Client: A methionine on one of the target's strands lies among several binder side chains. The target is a DUF493 domain-containing protein from Campylobacterales, possibly a single domain of it: MIDLSKETLALNYPCTWIYKLVCHHEKDIKEIVVDVLKTREHSVKESKTSSKGKYKSYSLELLVHNEDDRKELYKLLSDHEHIKMII

The starting antibody Fv is: VH: EVQLVESGGGVVQPGGSLRLSCVASGFTFIDASFNWVRQAPGKGLEWVAFVGIFAGVEYYAESVRGRFTISRDDSKNTVFLQMDSLRPEDTAIYYCAKLYFELDDDGLIIGLAHWGQGTLVTVSS VL: QSALTQPASVSGSPGQSITISCTGTTSDVRRFDDVSWYQQHPGKAPKAIIFDDSVRPSGISNRFSGSKFGNTASLTISGLQAEDEADYYCAAIPKFPRWLFGGGTKVTVL

A model of the two together, with the target as the first chain:
Amino acid sequence: MIDLSKETLALNYPCTWIYKLVCHHEKDIKEIVVDVLKTREHSVKESKTSSKGKYKSYSLELLVHNEDDRKELYKLLSDHEHIKMII
Amino acid sequence: EVQLVESGGGVVQPGGSLRLSCVASGFTFIDASFNWVRQAPGKGLEWVAFVGIFAGVEYYAESVRGRFTISRDDSKNTVFLQMDSLRPEDTAIYYCAKLYFELDDDGLIIGLAHWGQGTLVTVSS
Amino acid sequence: QSALTQPASVSGSPGQSITISCTGTTSDVRRFDDVSWYQQHPGKAPKAIIFDDSVRPSGISNRFSGSKFGNTASLTISGLQAEDEADYYCAAIPKFPRWLFGGGTKVTVL
């Protein structure tokens, strides 16, 4: 729940948002993104592969339409089997 | 340096409510994510809830979902756990724990590096 | 609910090495990574001693070492000392941010 009295994040929607994803190394990010975003326009860039090779990080950038959209996408990405965490 | 201080525990009857607080210091609060972890008397550790830093994302153990609400007040450097419809099995010491993670070329490290002293909740029938 | 299986107790004499096992169930096999270990003395809060299966936080003695093979993680305490007498919990994150703890192992010295 956002506390409007203090450091409330106030976004002007629609806006471009970046999700920083940590994914298991063995899975193709394109497959993961298609599972969640379907046909939504987006861009994804690989950032790092961990030194042990278990994880890769990506920046997923797309237009989000409102706060509910941004939160729902966070949950769908976070709950995806092959996404370890969102930073 | 990092400190987490829990308060708000006490004795309550089944069906009652309590609100726990965890006051944090020694780090930039708005950059941190927090967990509540509980431990029933003589038992092991059980994860209860998580609050993240973005979008107000909250997650709960199935055993407390719908009854407990985790929240944070960034202006007070405080994490809360509102506990409603309390049951005898909720009797436990409740710990606030700060998530530690590090992602770099050496890999991903995730852990509960900092814990408070805990606050005791007793739900007596 | 079956979580991470640890022995209820392990004992050893001062100077010996002991090993505590932590075994995930078949349902947890894909998510049995990023194991961490926590030490808890009576009446105290847990203290992290191992992250990422084998990484020691600063300030943790090199007598503590962790390893993992398949679905079993292990914590080894070498040069056992009286102050190592405590409860030890393994933990894993099957699906972040949901933590799963083992049932705990009481270590007795002597």

Consultant: That methionine is M85. Binder residues take HC or LC, for heavy or light chain, with sequential numbering along each; unprefixed residues are the target's. All structures and outcomes here are computed from models, not measured.

Client: With the starting design as the reference, what does LC D52Y do? The CDR-L2 aspartate forms a salt bridge with K52.

Consultant: It is predicted to be tolerated, with no gain. The tyrosine only grazes K54, so the bridge seems dispensable. Neutral substitutions are not carried forward.

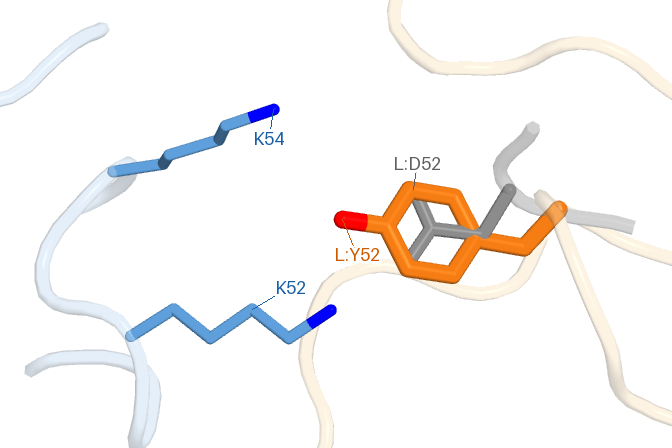
LC D52Y is shown near K52 and K54, with the old side chain gray, the new one orange and target residues blue. Only one of the repeated predictions is pictured each time, with dashes for its possible hydrogen bonds; the text goes by what most predictions agree on, which may be fewer bonds.

Client: And HC A55E, in CDR-H2, where alanine brushes R70 and K71?

Consultant: Predicted binding is about the same. The glutamate lands near E67, whose like charge may offset any attraction to those basic residues.

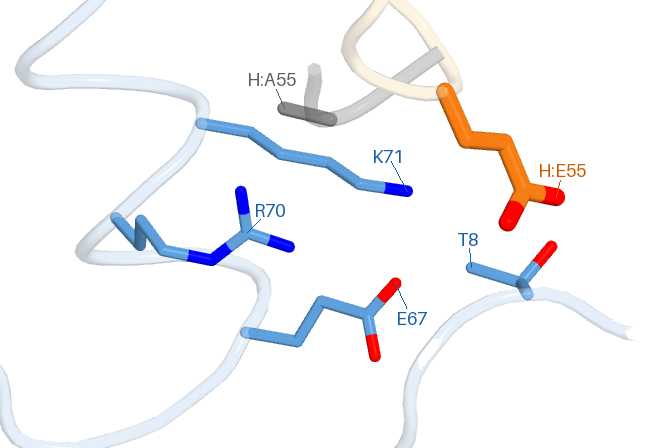
HC A55E is shown with E67, R70 and K71.

Client: HC I30 in CDR-H1 has no steady target contact. What about HC I30N?

Consultant: It comes out level. Asparagine finds no partner either, though LC R30 gains a salt bridge with E26.

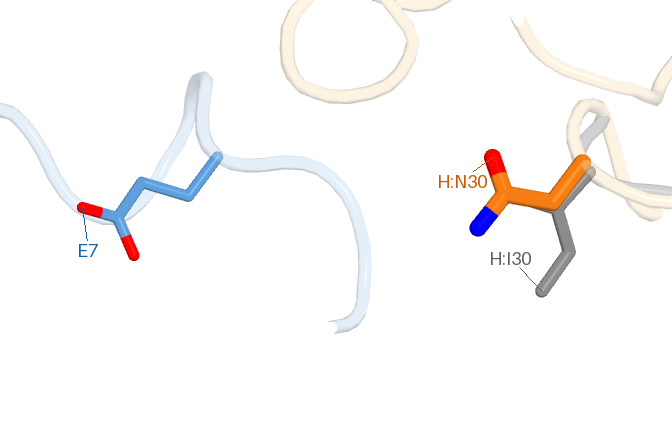
HC I30N is shown with E7.

Client: And the smaller hydrophobe there, HC I30V?

Consultant: Also computed to be neutral. Valine makes no lasting contact, and a like-charge approach of LC K68 to K54 disappears. HC position 30 seems peripheral.

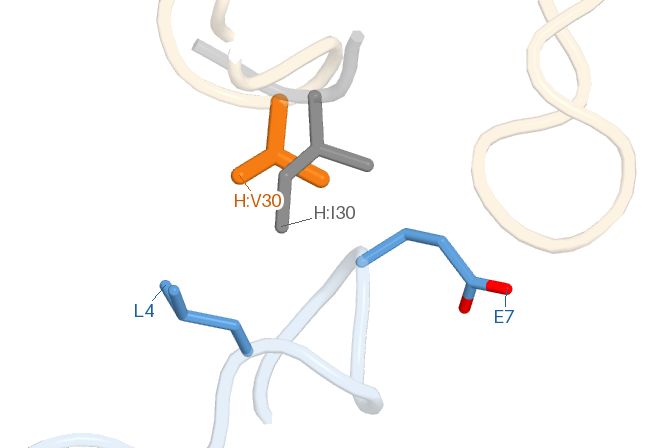
HC I30V is shown with L4 and E7.

Client: HC F101 in CDR-H3 rests on M85 and I87. How does HC F101Y fare?

Consultant: It is computed to be favorable and becomes the reference. The ring still covers both hydrophobic residues; the contacts do not explain what the hydroxyl adds.

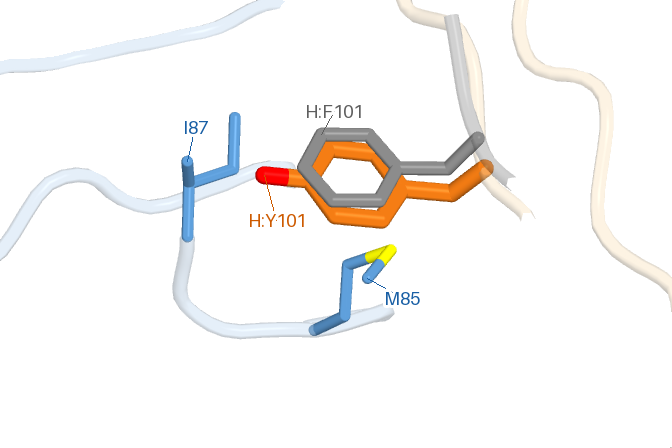
HC F101Y is shown with M85 and I87.

Client: Consider HC L108W, LC D33A and LC F96H together. The CDR-H3 leucine lies against Y55, K84 and M85, the CDR-L1 aspartate skims K54 and Y55, and the CDR-L3 phenylalanine meets M85.

Consultant: Predicted binding is weaker, and the complex cannot be modelled reliably. Added bulk or polarity around M85 might be responsible, but no substitution is isolated. The reference stands.

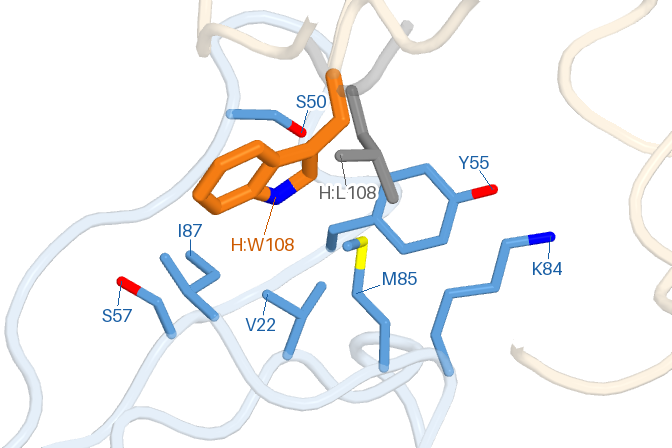
HC L108W is shown with Y55, K84, M85 and their neighbors.

Client: What about HC V57I, HC Y101R and LC K95P? The CDR-H2 valine touches Y74, and the tyrosine covers M85 and I87. The CDR-L3 lysine contacts D79 and hydrogen-bonds to the backbone of S78, H80 and I83.

Consultant: This variant is predicted to be severely damaging and is dropped. Its placement on the target is uncertain. Arginine brings charge to a hydrophobic patch and proline cannot donate lysine's hydrogen bonds, but blame cannot be apportioned.

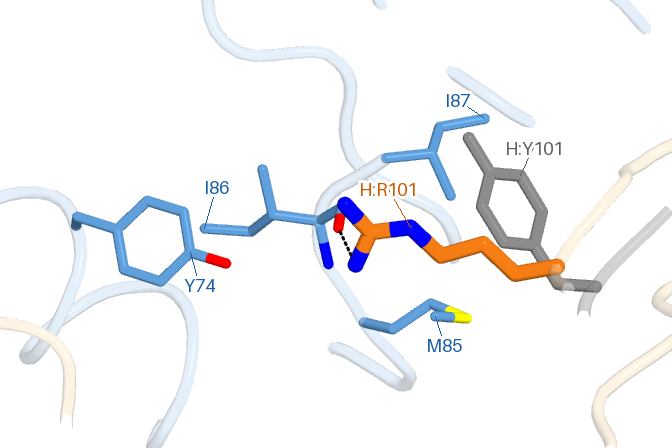
HC Y101R is shown with Y74, M85, I86 and I87.

Client: In the reference, HC F54 of CDR-H2 leans on W17. What does HC F54Y give?

Consultant: A tie in the prediction. Tyrosine keeps W17 and reaches L9, so either ring appears to serve.

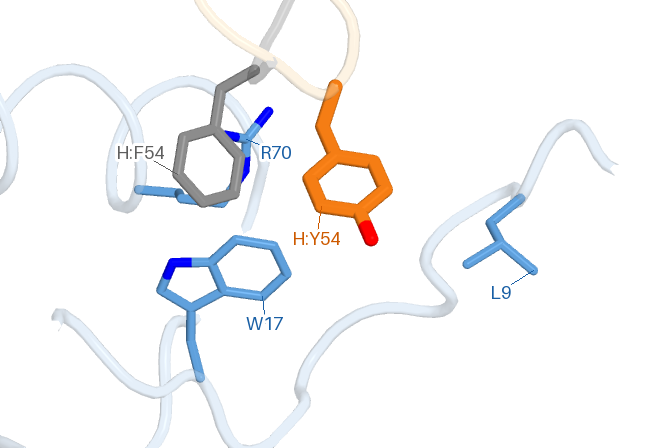
HC F54Y is shown with L9, W17 and R70, the old binder laid onto the new pose.

Client: And HC L108M alone, replacing the leucine against Y55, K84 and M85?

Consultant: It is inferior by the score, so leucine stays. Methionine keeps K84 and M85 but trades Y55 for V22, while HC D106 picks up K52. A branched, less flexible side chain may fit this spot better.

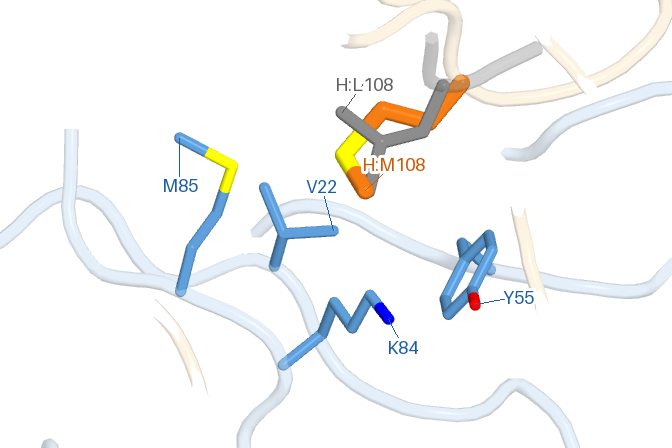
HC L108M is shown with V22, Y55, K84 and M85.

Client: HC D104 in CDR-H3 only just reaches S50. What happens with HC D104W?

Consultant: Predicted binding hardly moves. The indole finds no steady partner, so its bulk probably goes unused. HC D105 loses a backbone hydrogen bond to S51, and HC S75 meets E7.

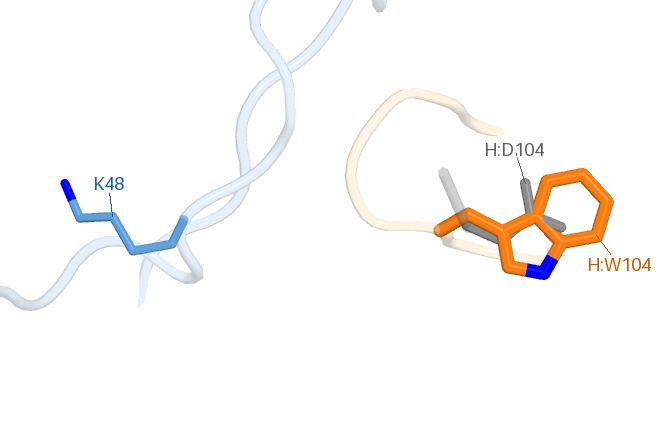
HC D104W is shown with K48.

Client: LC R98 in CDR-L3 forms a salt bridge with D79. What about LC R98G?

Consultant: It is predicted to be tolerated, though glycine loses the contact. Such a bridge may barely repay the cost of shedding water.

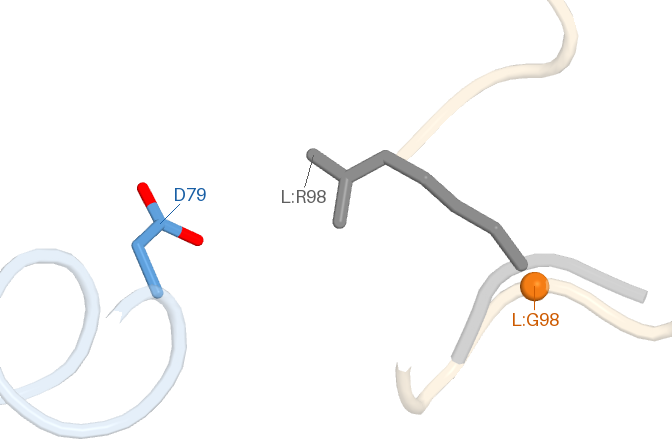
LC R98G is shown with D79.

Client: HC D106 in CDR-H3 makes a backbone hydrogen bond to S51. How does HC D106I compare?

Consultant: It comes out even with the reference, and the bond persists.

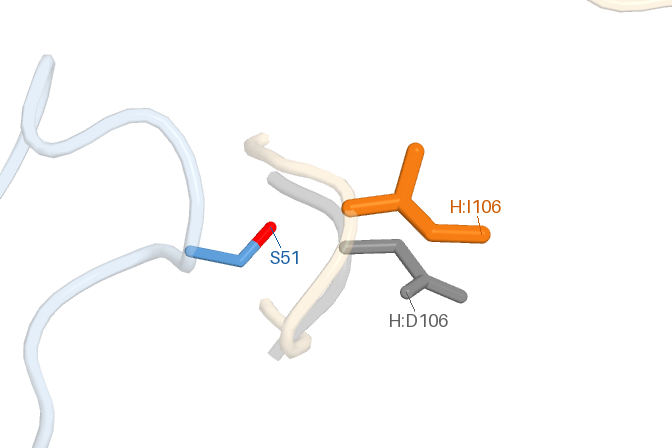
HC D106I is shown with S51.

Client: And HC D106M, at that same S51 contact?

Consultant: Again computed to be neutral, with the bond intact. A main-chain interaction would explain why such different side chains are interchangeable.

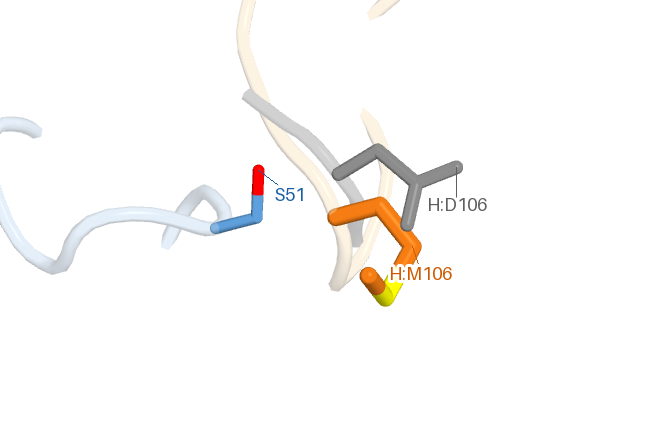
HC D106M is shown with S51.

Client: What does HC G56A do, where the CDR-H2 glycine grazes K71?

Consultant: Predicted binding is essentially unchanged. Alanine settles against Y74 while HC E58 loses its backbone hydrogen bond to K75, perhaps an even trade.

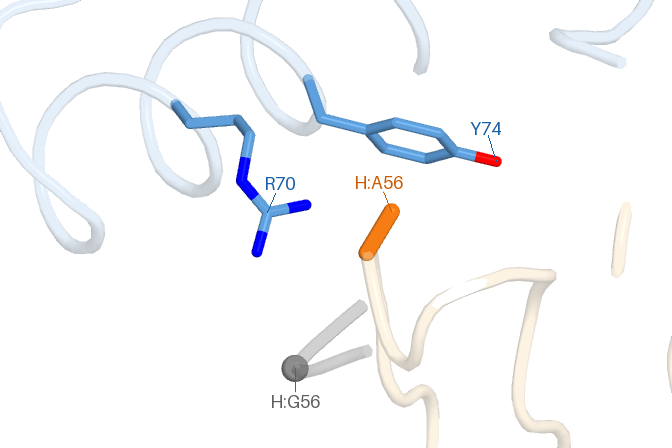
HC G56A is shown with R70 and Y74, the old binder laid onto the new pose.

Client: And LC F96W, replacing the phenylalanine on M85?

Consultant: It comes out ahead and becomes the reference. Tryptophan keeps M85, adds I86 and hydrogen-bonds to Y74; a larger ring with an NH donor probably suits this mostly nonpolar spot. HC F54 and HC S75 gain hydrogen bonds involving R70 and E7, while HC E58 loses its bond to K75 and LC K95 those to S78 and H80.

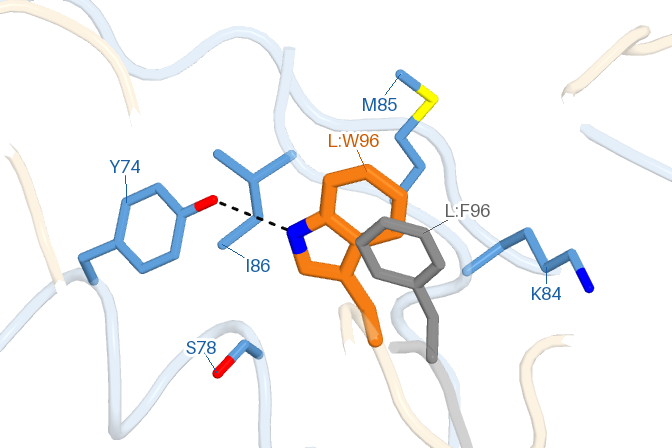
LC F96W is shown with Y74, M85, I86 and their neighbors.

Client: HC L103 in CDR-H3 has a backbone hydrogen bond to K48. What about HC L103F?

Consultant: It is level by the score. The bond stays and the ring spreads over V22, K48, S50, Y55, K56 and S57. Why that brings no gain is unclear.

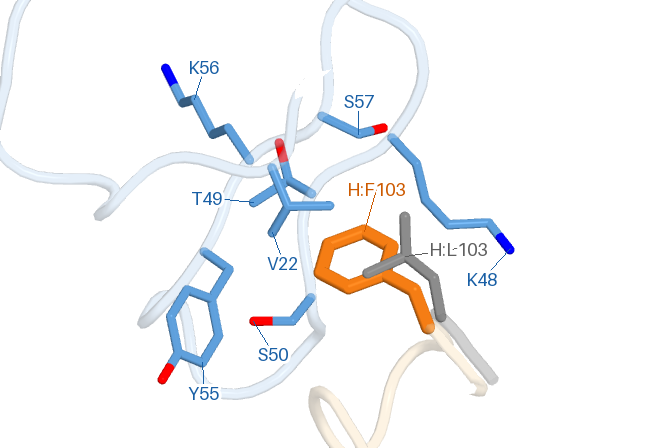
HC L103F is shown with V22, K48, Y55, S57 and their neighbors.

Client: Take HC Y101G, HC D106P and LC R31I. The tyrosine covers M85 and I87, and the aspartate now skims G53. The CDR-L1 arginine lies against H24, hydrogen-bonds to it and pairs with E26.

Consultant: The variant is computed to be strongly unfavorable and is discarded. HC G101 and LC I31 hold no steady contact, and HC P106 only brushes S51. The binder shifts, and CDR-H2 loses contacts with R70 and K71 while gaining others with Y74 and I87. Losing the ring over M85 plausibly hurts, but the other substitutions may too.

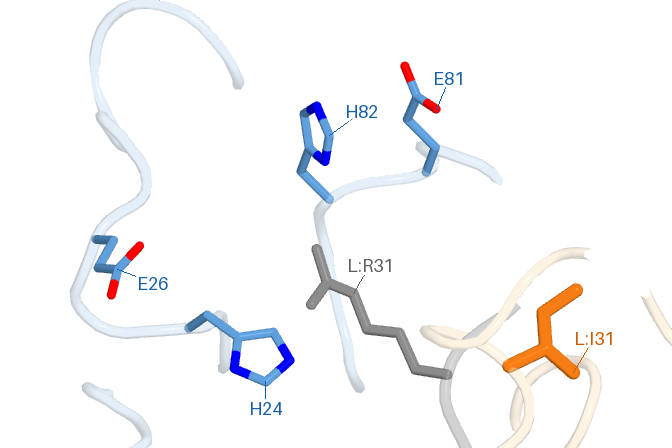
LC R31I is shown with H24, E26, E81 and H82.

Client: What about HC G52A, HC A55I and LC D34E? The CDR-H2 glycine has no steady contact, and the alanine has a backbone hydrogen bond to K71. The CDR-L1 aspartate lies against Y55 and K84, hydrogen-bonding to the first and forming a salt bridge with the second.

Consultant: Predicted binding is stronger, and all three are kept. HC A52 meets Y74, while HC I55 nestles against L9, A10 and L11 with a backbone hydrogen bond to R70. LC E34 still engages Y55 and K84 and adds a salt bridge to K54. Elsewhere, HC E58 pairs with K71, HC F54 loses its R70 bond, and LC R30 takes over H24 from LC R31. Extra hydrophobic burial and the longer acid may both help, but the credit is shared.

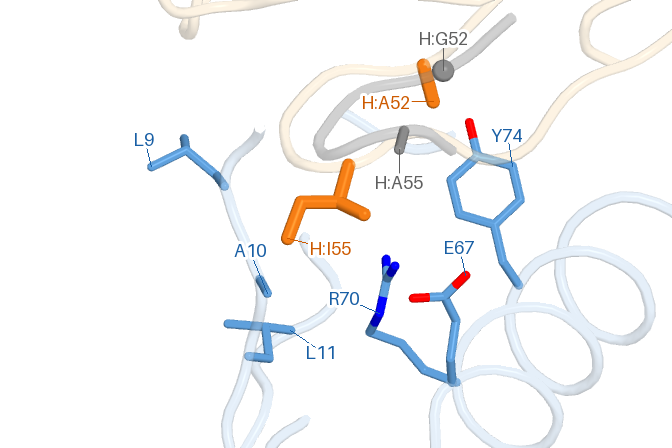
HC A55I and HC G52A are shown with L9, A10, L11, R70 and Y74.

Client: Which design is best overall?

Consultant: That variant, carrying HC G52A, HC A55I, HC F101Y, LC D34E and LC F96W. It is predicted to be far superior to the start, with moderate confidence in its interface: VH: EVQLVESGGGVVQPGGSLRLSCVASGFTFIDASFNWVRQAPGKGLEWVAFVAIFIGVEYYAESVRGRFTISRDDSKNTVFLQMDSLRPEDTAIYYCAKLYYELDDDGLIIGLAHWGQGTLVTVSS VL: QSALTQPASVSGSPGQSITISCTGTTSDVRRFDEVSWYQQHPGKAPKAIIFDDSVRPSGISNRFSGSKFGNTASLTISGLQAEDEADYYCAAIPKWPRWLFGGGTKVTVL

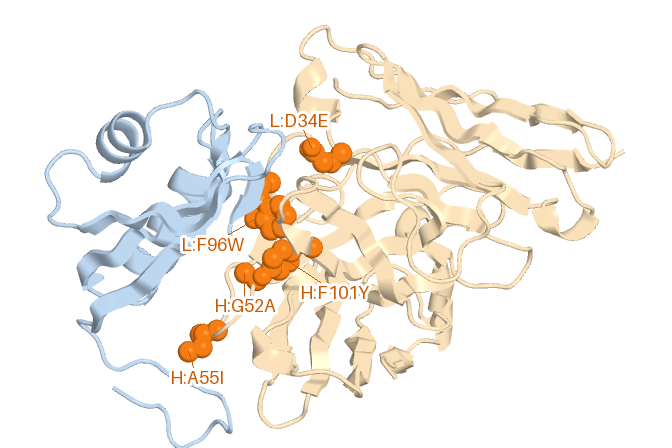
The final complex shows the target in pale blue, the binder in pale orange and side chains differing from the start as orange spheres.

Client: So what does this target want from a binder?

Consultant: The predictions favor hydrophobic cover over the strand residues M85, I86 and I87: tyrosine at HC 101, leucine at HC 108, and tryptophan at LC 96, which also hydrogen-bonds to Y74. They accept either phenylalanine or tyrosine at HC 54, against W17. As a set, they favor alanine at HC 52 beside Y74, isoleucine at HC 55 against the L9 to L11 loop, and glutamate at LC 34 between K54 and K84.

Little is predicted to come from the side chains tried at HC 30, 103, 104 and 106, or from the salt bridges at LC 52 and 98. The predictions argue against methionine at HC 108 and, with less certainty because those substitutions come in groups, against tryptophan there, histidine at LC 96, proline at LC 95, or removing the ring at HC 101.